The starting design is a 90-residue helical minibinder that sits against a strand edge and neighbouring loops of elongation factor 1-beta from a Thermoprotei archaeon.

Target: MSGGRVLVVVKVYPESPEVSIEDLIERIKSVLPQNISLEKSEIEEIGFGIKILRAYIVMPEEYEGGTSDIENKLLSTEGVSQIEIEYVTRLPS

Starting binder: SGLSIDERIELLRRVYRAAERLYRRNLSSGSLSEEERRVFEEFSDYAEAEGHPKLARMLRRELASGKPIRGLRLIMEAARNAIRELEARR

Backbone model:
């Protein structure tokens, strides 16, 4: 069926330890278009007190600009240092 | 073969200074040098020994990818945090 959904799992690296993950989540929600949703967010501690945000973003499979547009929006978000797409998968209809 | 708190701090300060120097040099470049490889490997080994295998794996992936900037920043942040924690225990 056309009109499927895609899950994009993204690791978001804060610019510094002082950046609140809660603030990042709200900022990310504000930069995403209405047809793209942040379905889930997790804080991952990777060592020595470093926290990263794992964002589960759902978008239409036919979204114009694809994951590149999402990456650009996330990279332009205040407090974000780097972005890594962990994986992309098609959701069941 | 365990390191004392003071030895850990000295190692981490050396790693931090090396990573910072490399980071400044590579702000616009992604090429890897032998010094960068040694810094990544040394800190990855330290992180694994300290019980942080996720960070060690991430750094080894960064090294393998040939894009040192993110990894160098992570090393600097992790080393700084580790020094602060060790100093609080001294």
């Amino acid at each position: 069926m056309s009109g499927g959904r895609v899950l994009v799992v993204v690791k978001v690296y804060p610019e510094s330890p002082e950046v609140s993950i809660e603030d990042l989540i709200e900022r990310i929600k504000s930069v995403l278009p209405q047809n793209i949703s942040l379905e889930k967010s997790e804080i991952e501690e990777i060592g020595f007190g470093i926290k990263i945000l794992r964002a589960y973003i759902v978008m239409p499979e036919e979204y114009e600009g694809g994951t590149s547009d999402i990456e650009n929006k996330l990279l332009s978000t205040e407090g974000v240092s780097q972005i890594e797409i962990e994986y992309v998968t098609r959701l069941p209809s | 073969s365990g390191l004392s708190i003071d030895e850990r701090i000295e190692l981490l300060r050396r790693v931090y200074r090396a990573a910072e120097r490399l980071y400044r040099r590579n702000l616009s470049s992604g090429s890897l040098s032998e010094e960068e490889r040694r810094v990544f490997e040394e800190f990855s080994d330290y992180a694994e020994a300290e019980g942080h295998p996720k960070l060690a794996r991430m750094l080894r992936r960064e090294l393998a990818s040939g894009k040192p900037i993110r990894g160098l920043r992570l090393i600097m942040e992790a080393a700084r945090n580790a020094i602060r924690e060790l100093e609080a225990r001294r």

Binder helices 2, 3 and 4 surround the target's loop residue Phe48, while binder Leu55 forms a backbone hydrogen bond with target Ile46. All structures and binding changes here are computed, and none has been checked by measurement. Each mutant is compared with the parent, the best design so far.

Asn81Trp, in binder helix 4, has a neutral predicted effect. Asn lies against target Phe48 and hydrogen-bonds to its backbone. Trp gives up that bond but adds target Pro17 and Gly49. Leu55 and Arg73 also lose hydrogen bonds to the target backbone, so extra surface may just offset lost polar contacts.

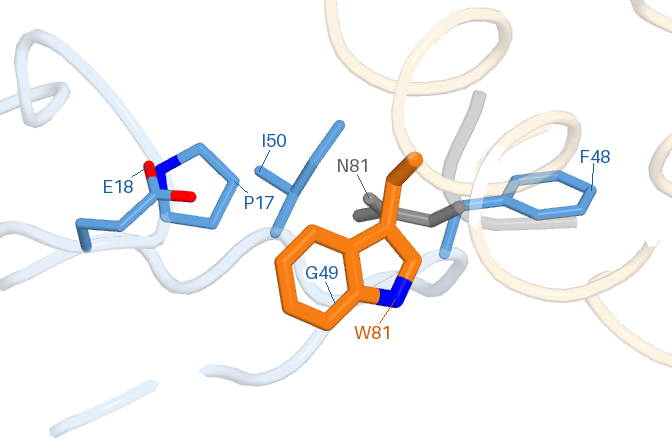
Asn81Trp, with the old side chain gray, the new one orange, and target residues including Pro17, Phe48 and Gly49 blue. Dashes in these pictures mark polar contacts in a single prediction; some don't hold up in repeat predictions, and the text doesn't count them.

Next door, Ala82Gln is expected neither to help nor to hurt. Both side chains touch target Phe48, and the longer one finds no new partner.

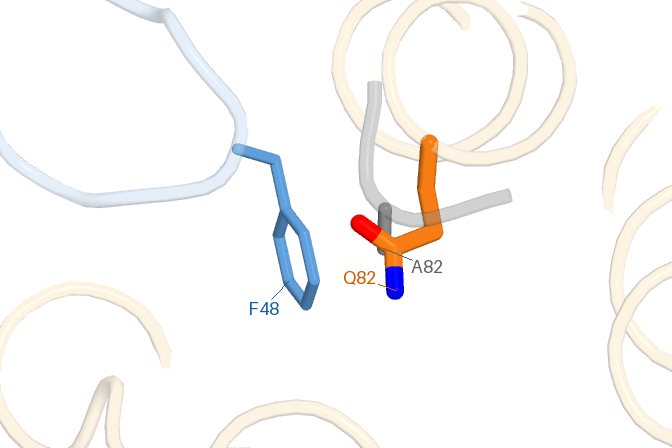
Ala82Gln beside target Phe48.

Arg61Lys in helix 3, together with Asn81His, comes out neutral in the prediction. Lys61 no longer sits near the like charge of target Lys11 and only grazes target Glu84. His81, much like Trp, trades the backbone hydrogen bond for contact with target Pro17.

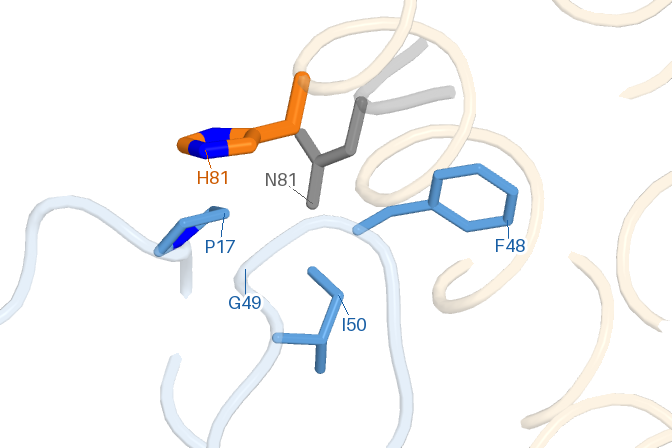
Asn81His near target Pro17 and Phe48.

For Ala82Met, the predicted effect is negative. Ala rests on target Phe48, whereas the mutant cannot be placed reliably on the target. Crowding is possible, but Gln is tolerated here, so size alone does not explain it.

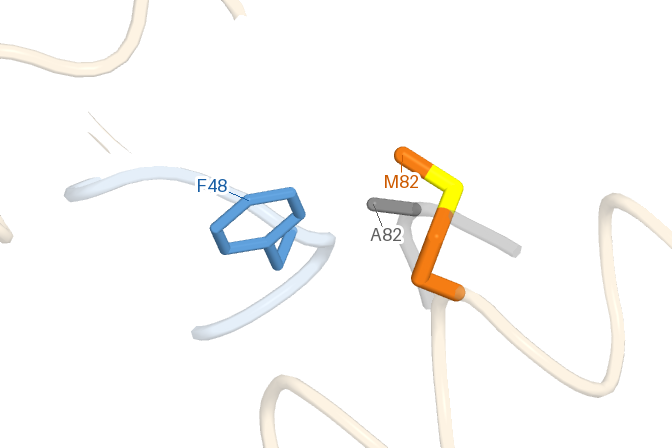
Ala82Met beside target Phe48.

Ala78Ser, also in helix 4, makes little predicted difference. Ser keeps the contact with target Phe48, probably because it is nearly as small as Ala. Binder Leu74 loses target Tyr13, while Leu55 picks up target Gly47.

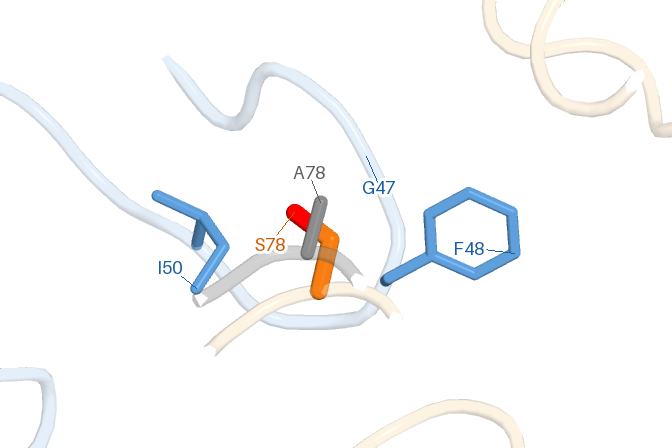
Ala78Ser with target Gly47, Phe48 and Ile50.

The predicted effect of Ile69Leu is negligible. Either isomer only brushes target Gln82 from this binder loop, so little is at stake.

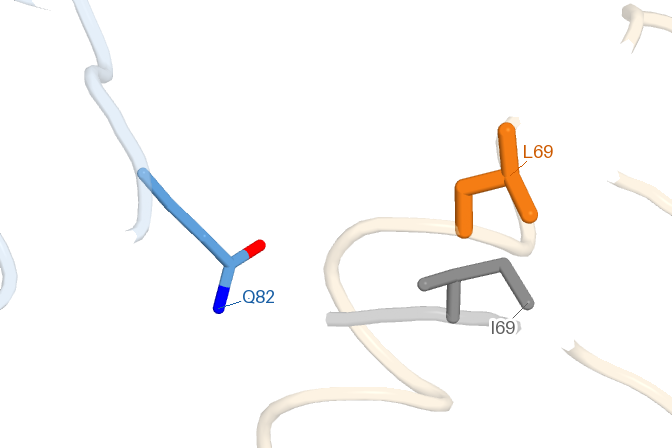
Ile69Leu near target Gln82.

His52Tyr, in the loop between helices 2 and 3, is predicted to be neutral. The new ring covers target Gly47 and Phe48 as the old one does, although binder Leu55 loses its backbone bond to target Ile46.

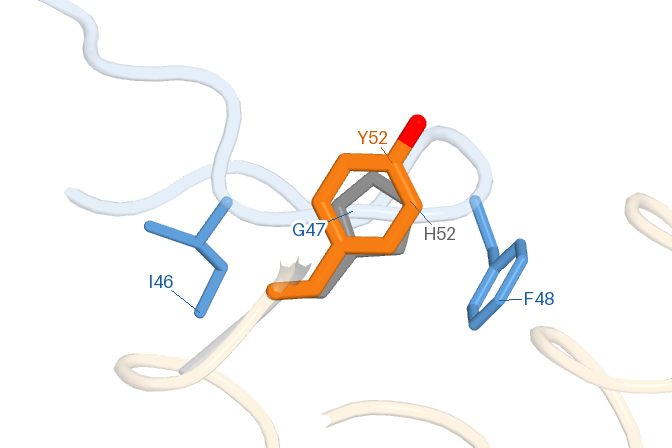
His52Tyr with target Ile46, Gly47 and Phe48, the old binder overlaid on the new pose.

With His52Asn, expected binding is again about level. Asn reaches the same target residues, suggesting that a ring is unnecessary here. Binder Glu50 slips off target Phe48 at no evident cost.

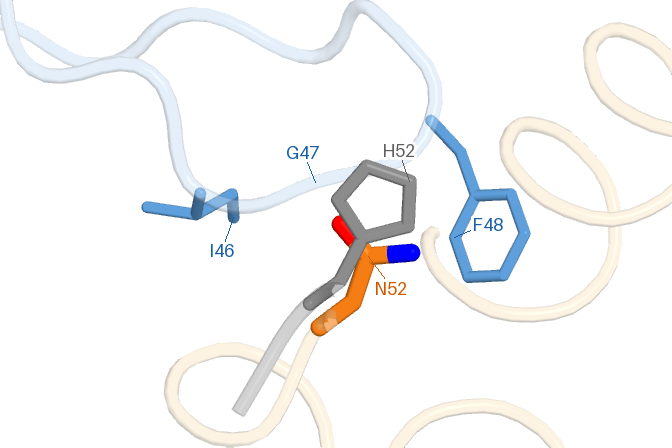
His52Asn beside target Gly47 and Phe48.

Ala47Lys, in helix 2, is expected to hurt. Ala lies against target Phe48, and with Lys no dependable bound arrangement emerges. A long, charged side chain plausibly fits badly in the pocket holding that ring.

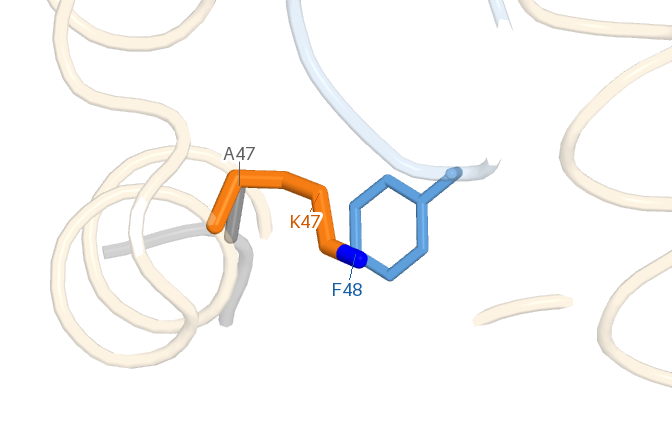
Ala47Lys near target Phe48, the mutant overlaid on the parent's pose.

Leu74Gln, in helix 4, is expected to help, and this mutant becomes the parent. Leu contacts target Tyr13 and Ile50. Gln leaves Tyr13, keeps Ile50 and reaches target Pro14, Ser16 and Lys51, hydrogen-bonding to the Lys51 backbone. Binder Leu55 and Ala78 also gain target Ile50, and the Gly71 backbone bonds to target Gln82. These gains may outweigh the hydrogen bonds that binder Arg73 and Asn81 lose.

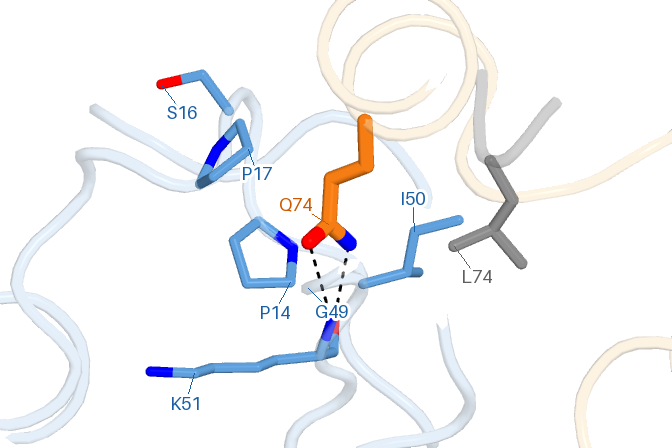
Leu74Gln among target Pro14, Ser16, Ile50 and Lys51, the old binder overlaid on the new pose.

Glu50Asp, in helix 2, has no appreciable predicted effect. The shorter acid loses target Phe48, but binder Leu12 and Ala82 move against the ring and His52 bonds to its backbone, perhaps compensating.

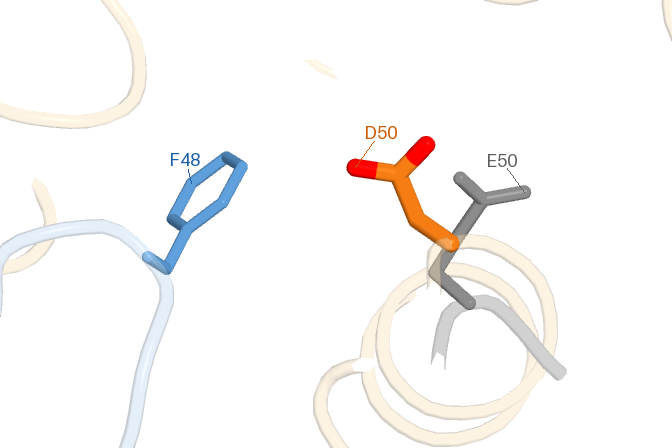
Glu50Asp near target Phe48.

Combining Ala47Gly with the loop substitution Lys67Glu leaves the prediction essentially unchanged. Position 47 now only skims target Phe48, whether Ala or Gly. Glu67 turns a salt bridge with target Glu84 into a like-charge pairing, so that bridge seems to matter little, unless Gly47 masks the cost.

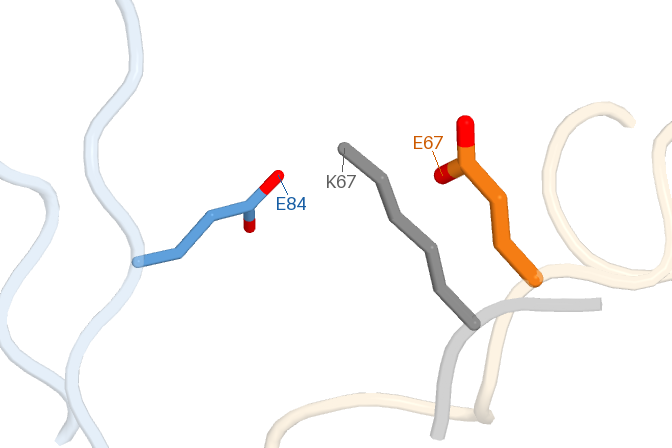
Lys67Glu near target Glu84.

Glu77Asp, in helix 4, is expected to be neutral. Asp keeps target Pro17 and escapes the nearby negative charge of target Glu18, but binder Gln74 loses target Ser16, which may cancel any benefit.

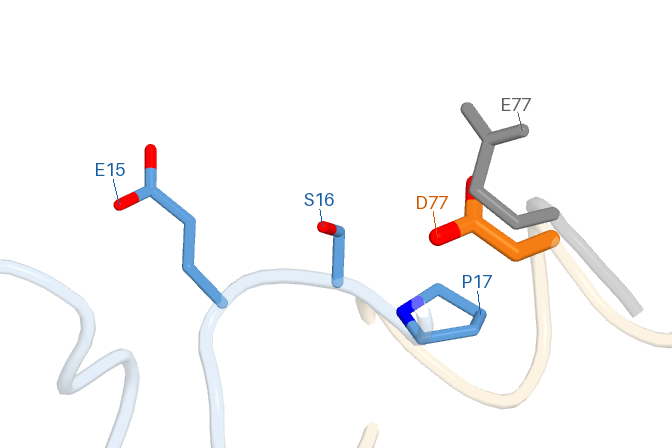
Glu77Asp beside target Ser16 and Pro17.

The predicted effect of Glu62Gln, in helix 3, is positive, making this the new parent. Glu sits near target Glu84, whereas the uncharged Gln settles against target Gln82. The binder shifts, and its Arg57 forms a salt bridge with target Glu84, though it also nears target Lys11. Relief of repulsion is a likely reason for the gain, which comes despite some lost contact with target Tyr13, Ile46 and Ile50.

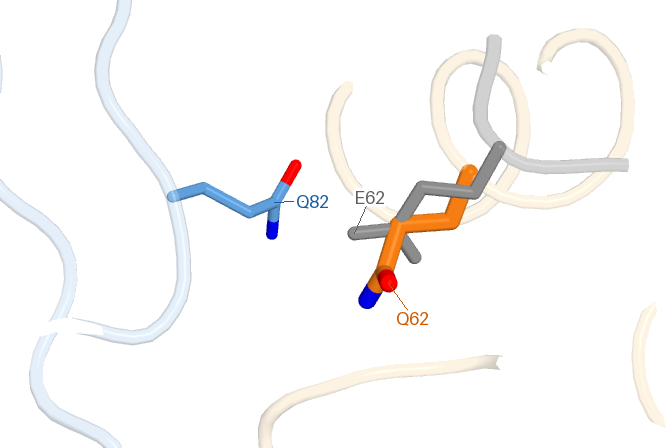
Glu62Gln beside target Gln82, the old binder overlaid on the new pose.

Lys54Met in helix 3, paired with Gly71His in the loop before helix 4, is expected to hurt badly. Met keeps target Glu44 and Ile46 and adds Lys11, but cannot form the salt bridge that Lys makes with Glu44. His71 hydrogen-bonds to target Ser81 and presses on Gln82, where Gly makes hardly any contact. Binder Arg61 loses its hydrogen bonds to target Gln82 and the Ile83 backbone, while gaining a salt bridge with Glu84. The lost bridge or the added bulk could be responsible, since neither substitution is tried alone.

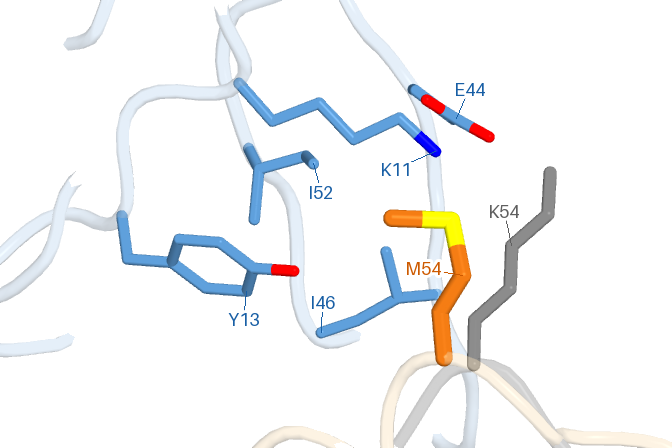
Lys54Met with target Lys11, Glu44 and Ile46.

His52Lys with Gln74Leu has a positive predicted effect, and both are kept. Lys52 lies over target Gly47 and Phe48 just as His does. Leu74 retains the contacts Gln now makes with target Ser16, Pro17 and Ile50, and adds Pro14. Binder Arg61 and Arg70 lose hydrogen bonds to the target backbone. Leu may suit these prolines and Ile50 in the shifted pose, but the gain cannot be assigned to either substitution.

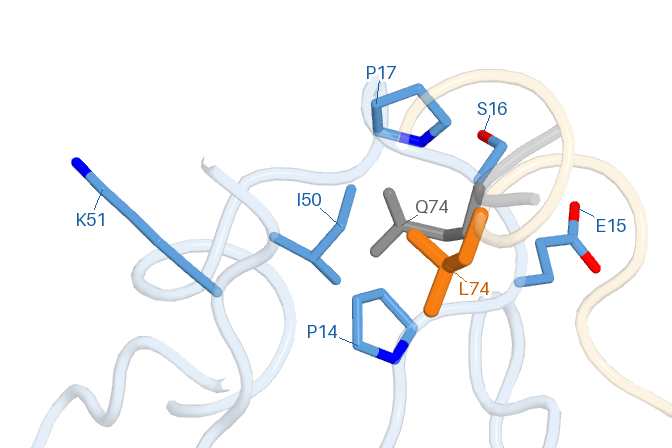
Gln74Leu among target Pro14, Ser16, Pro17 and Ile50.

That mutant is the best overall, with a confidently modelled interface and much better predicted binding than the start. Since position 74 is back to Leu, it differs only by His52Lys and Glu62Gln.

Final binder: SGLSIDERIELLRRVYRAAERLYRRNLSSGSLSEEERRVFEEFSDYAEAEGKPKLARMLRRQLASGKPIRGLRLIMEAARNAIRELEARR

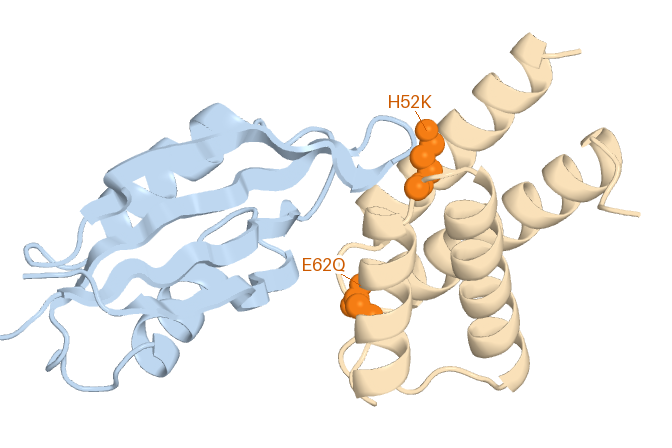
The final complex, with the target pale blue, the binder pale orange and side chains that differ from the start as orange spheres.

The predictions favor a binder that encloses target Phe48, here with Phe43, Tyr46, Leu55 and small residues at 47, 78 and 82. Lys47 and Met82 are the choices to avoid, although Gln82 is tolerated. Binder position 52 covers target Gly47 and Phe48 with varied side chains, and larger rings at 81 bring no expected gain over Asn.

Along the target's strands, the favored design keeps Leu55 backbone-bonded to target Ile46, Lys54 paired with target Glu44, and Arg57 and Arg61 paired with target Glu84. Binder position 62, near that same acid, does better as neutral Gln than as Glu. Avoid combining Met54 with His71. Finally, position 74 should reach the target's Pro14 to Pro17 stretch and Ile50, and whether Gln or Leu serves better may depend on the pose and the other substitutions.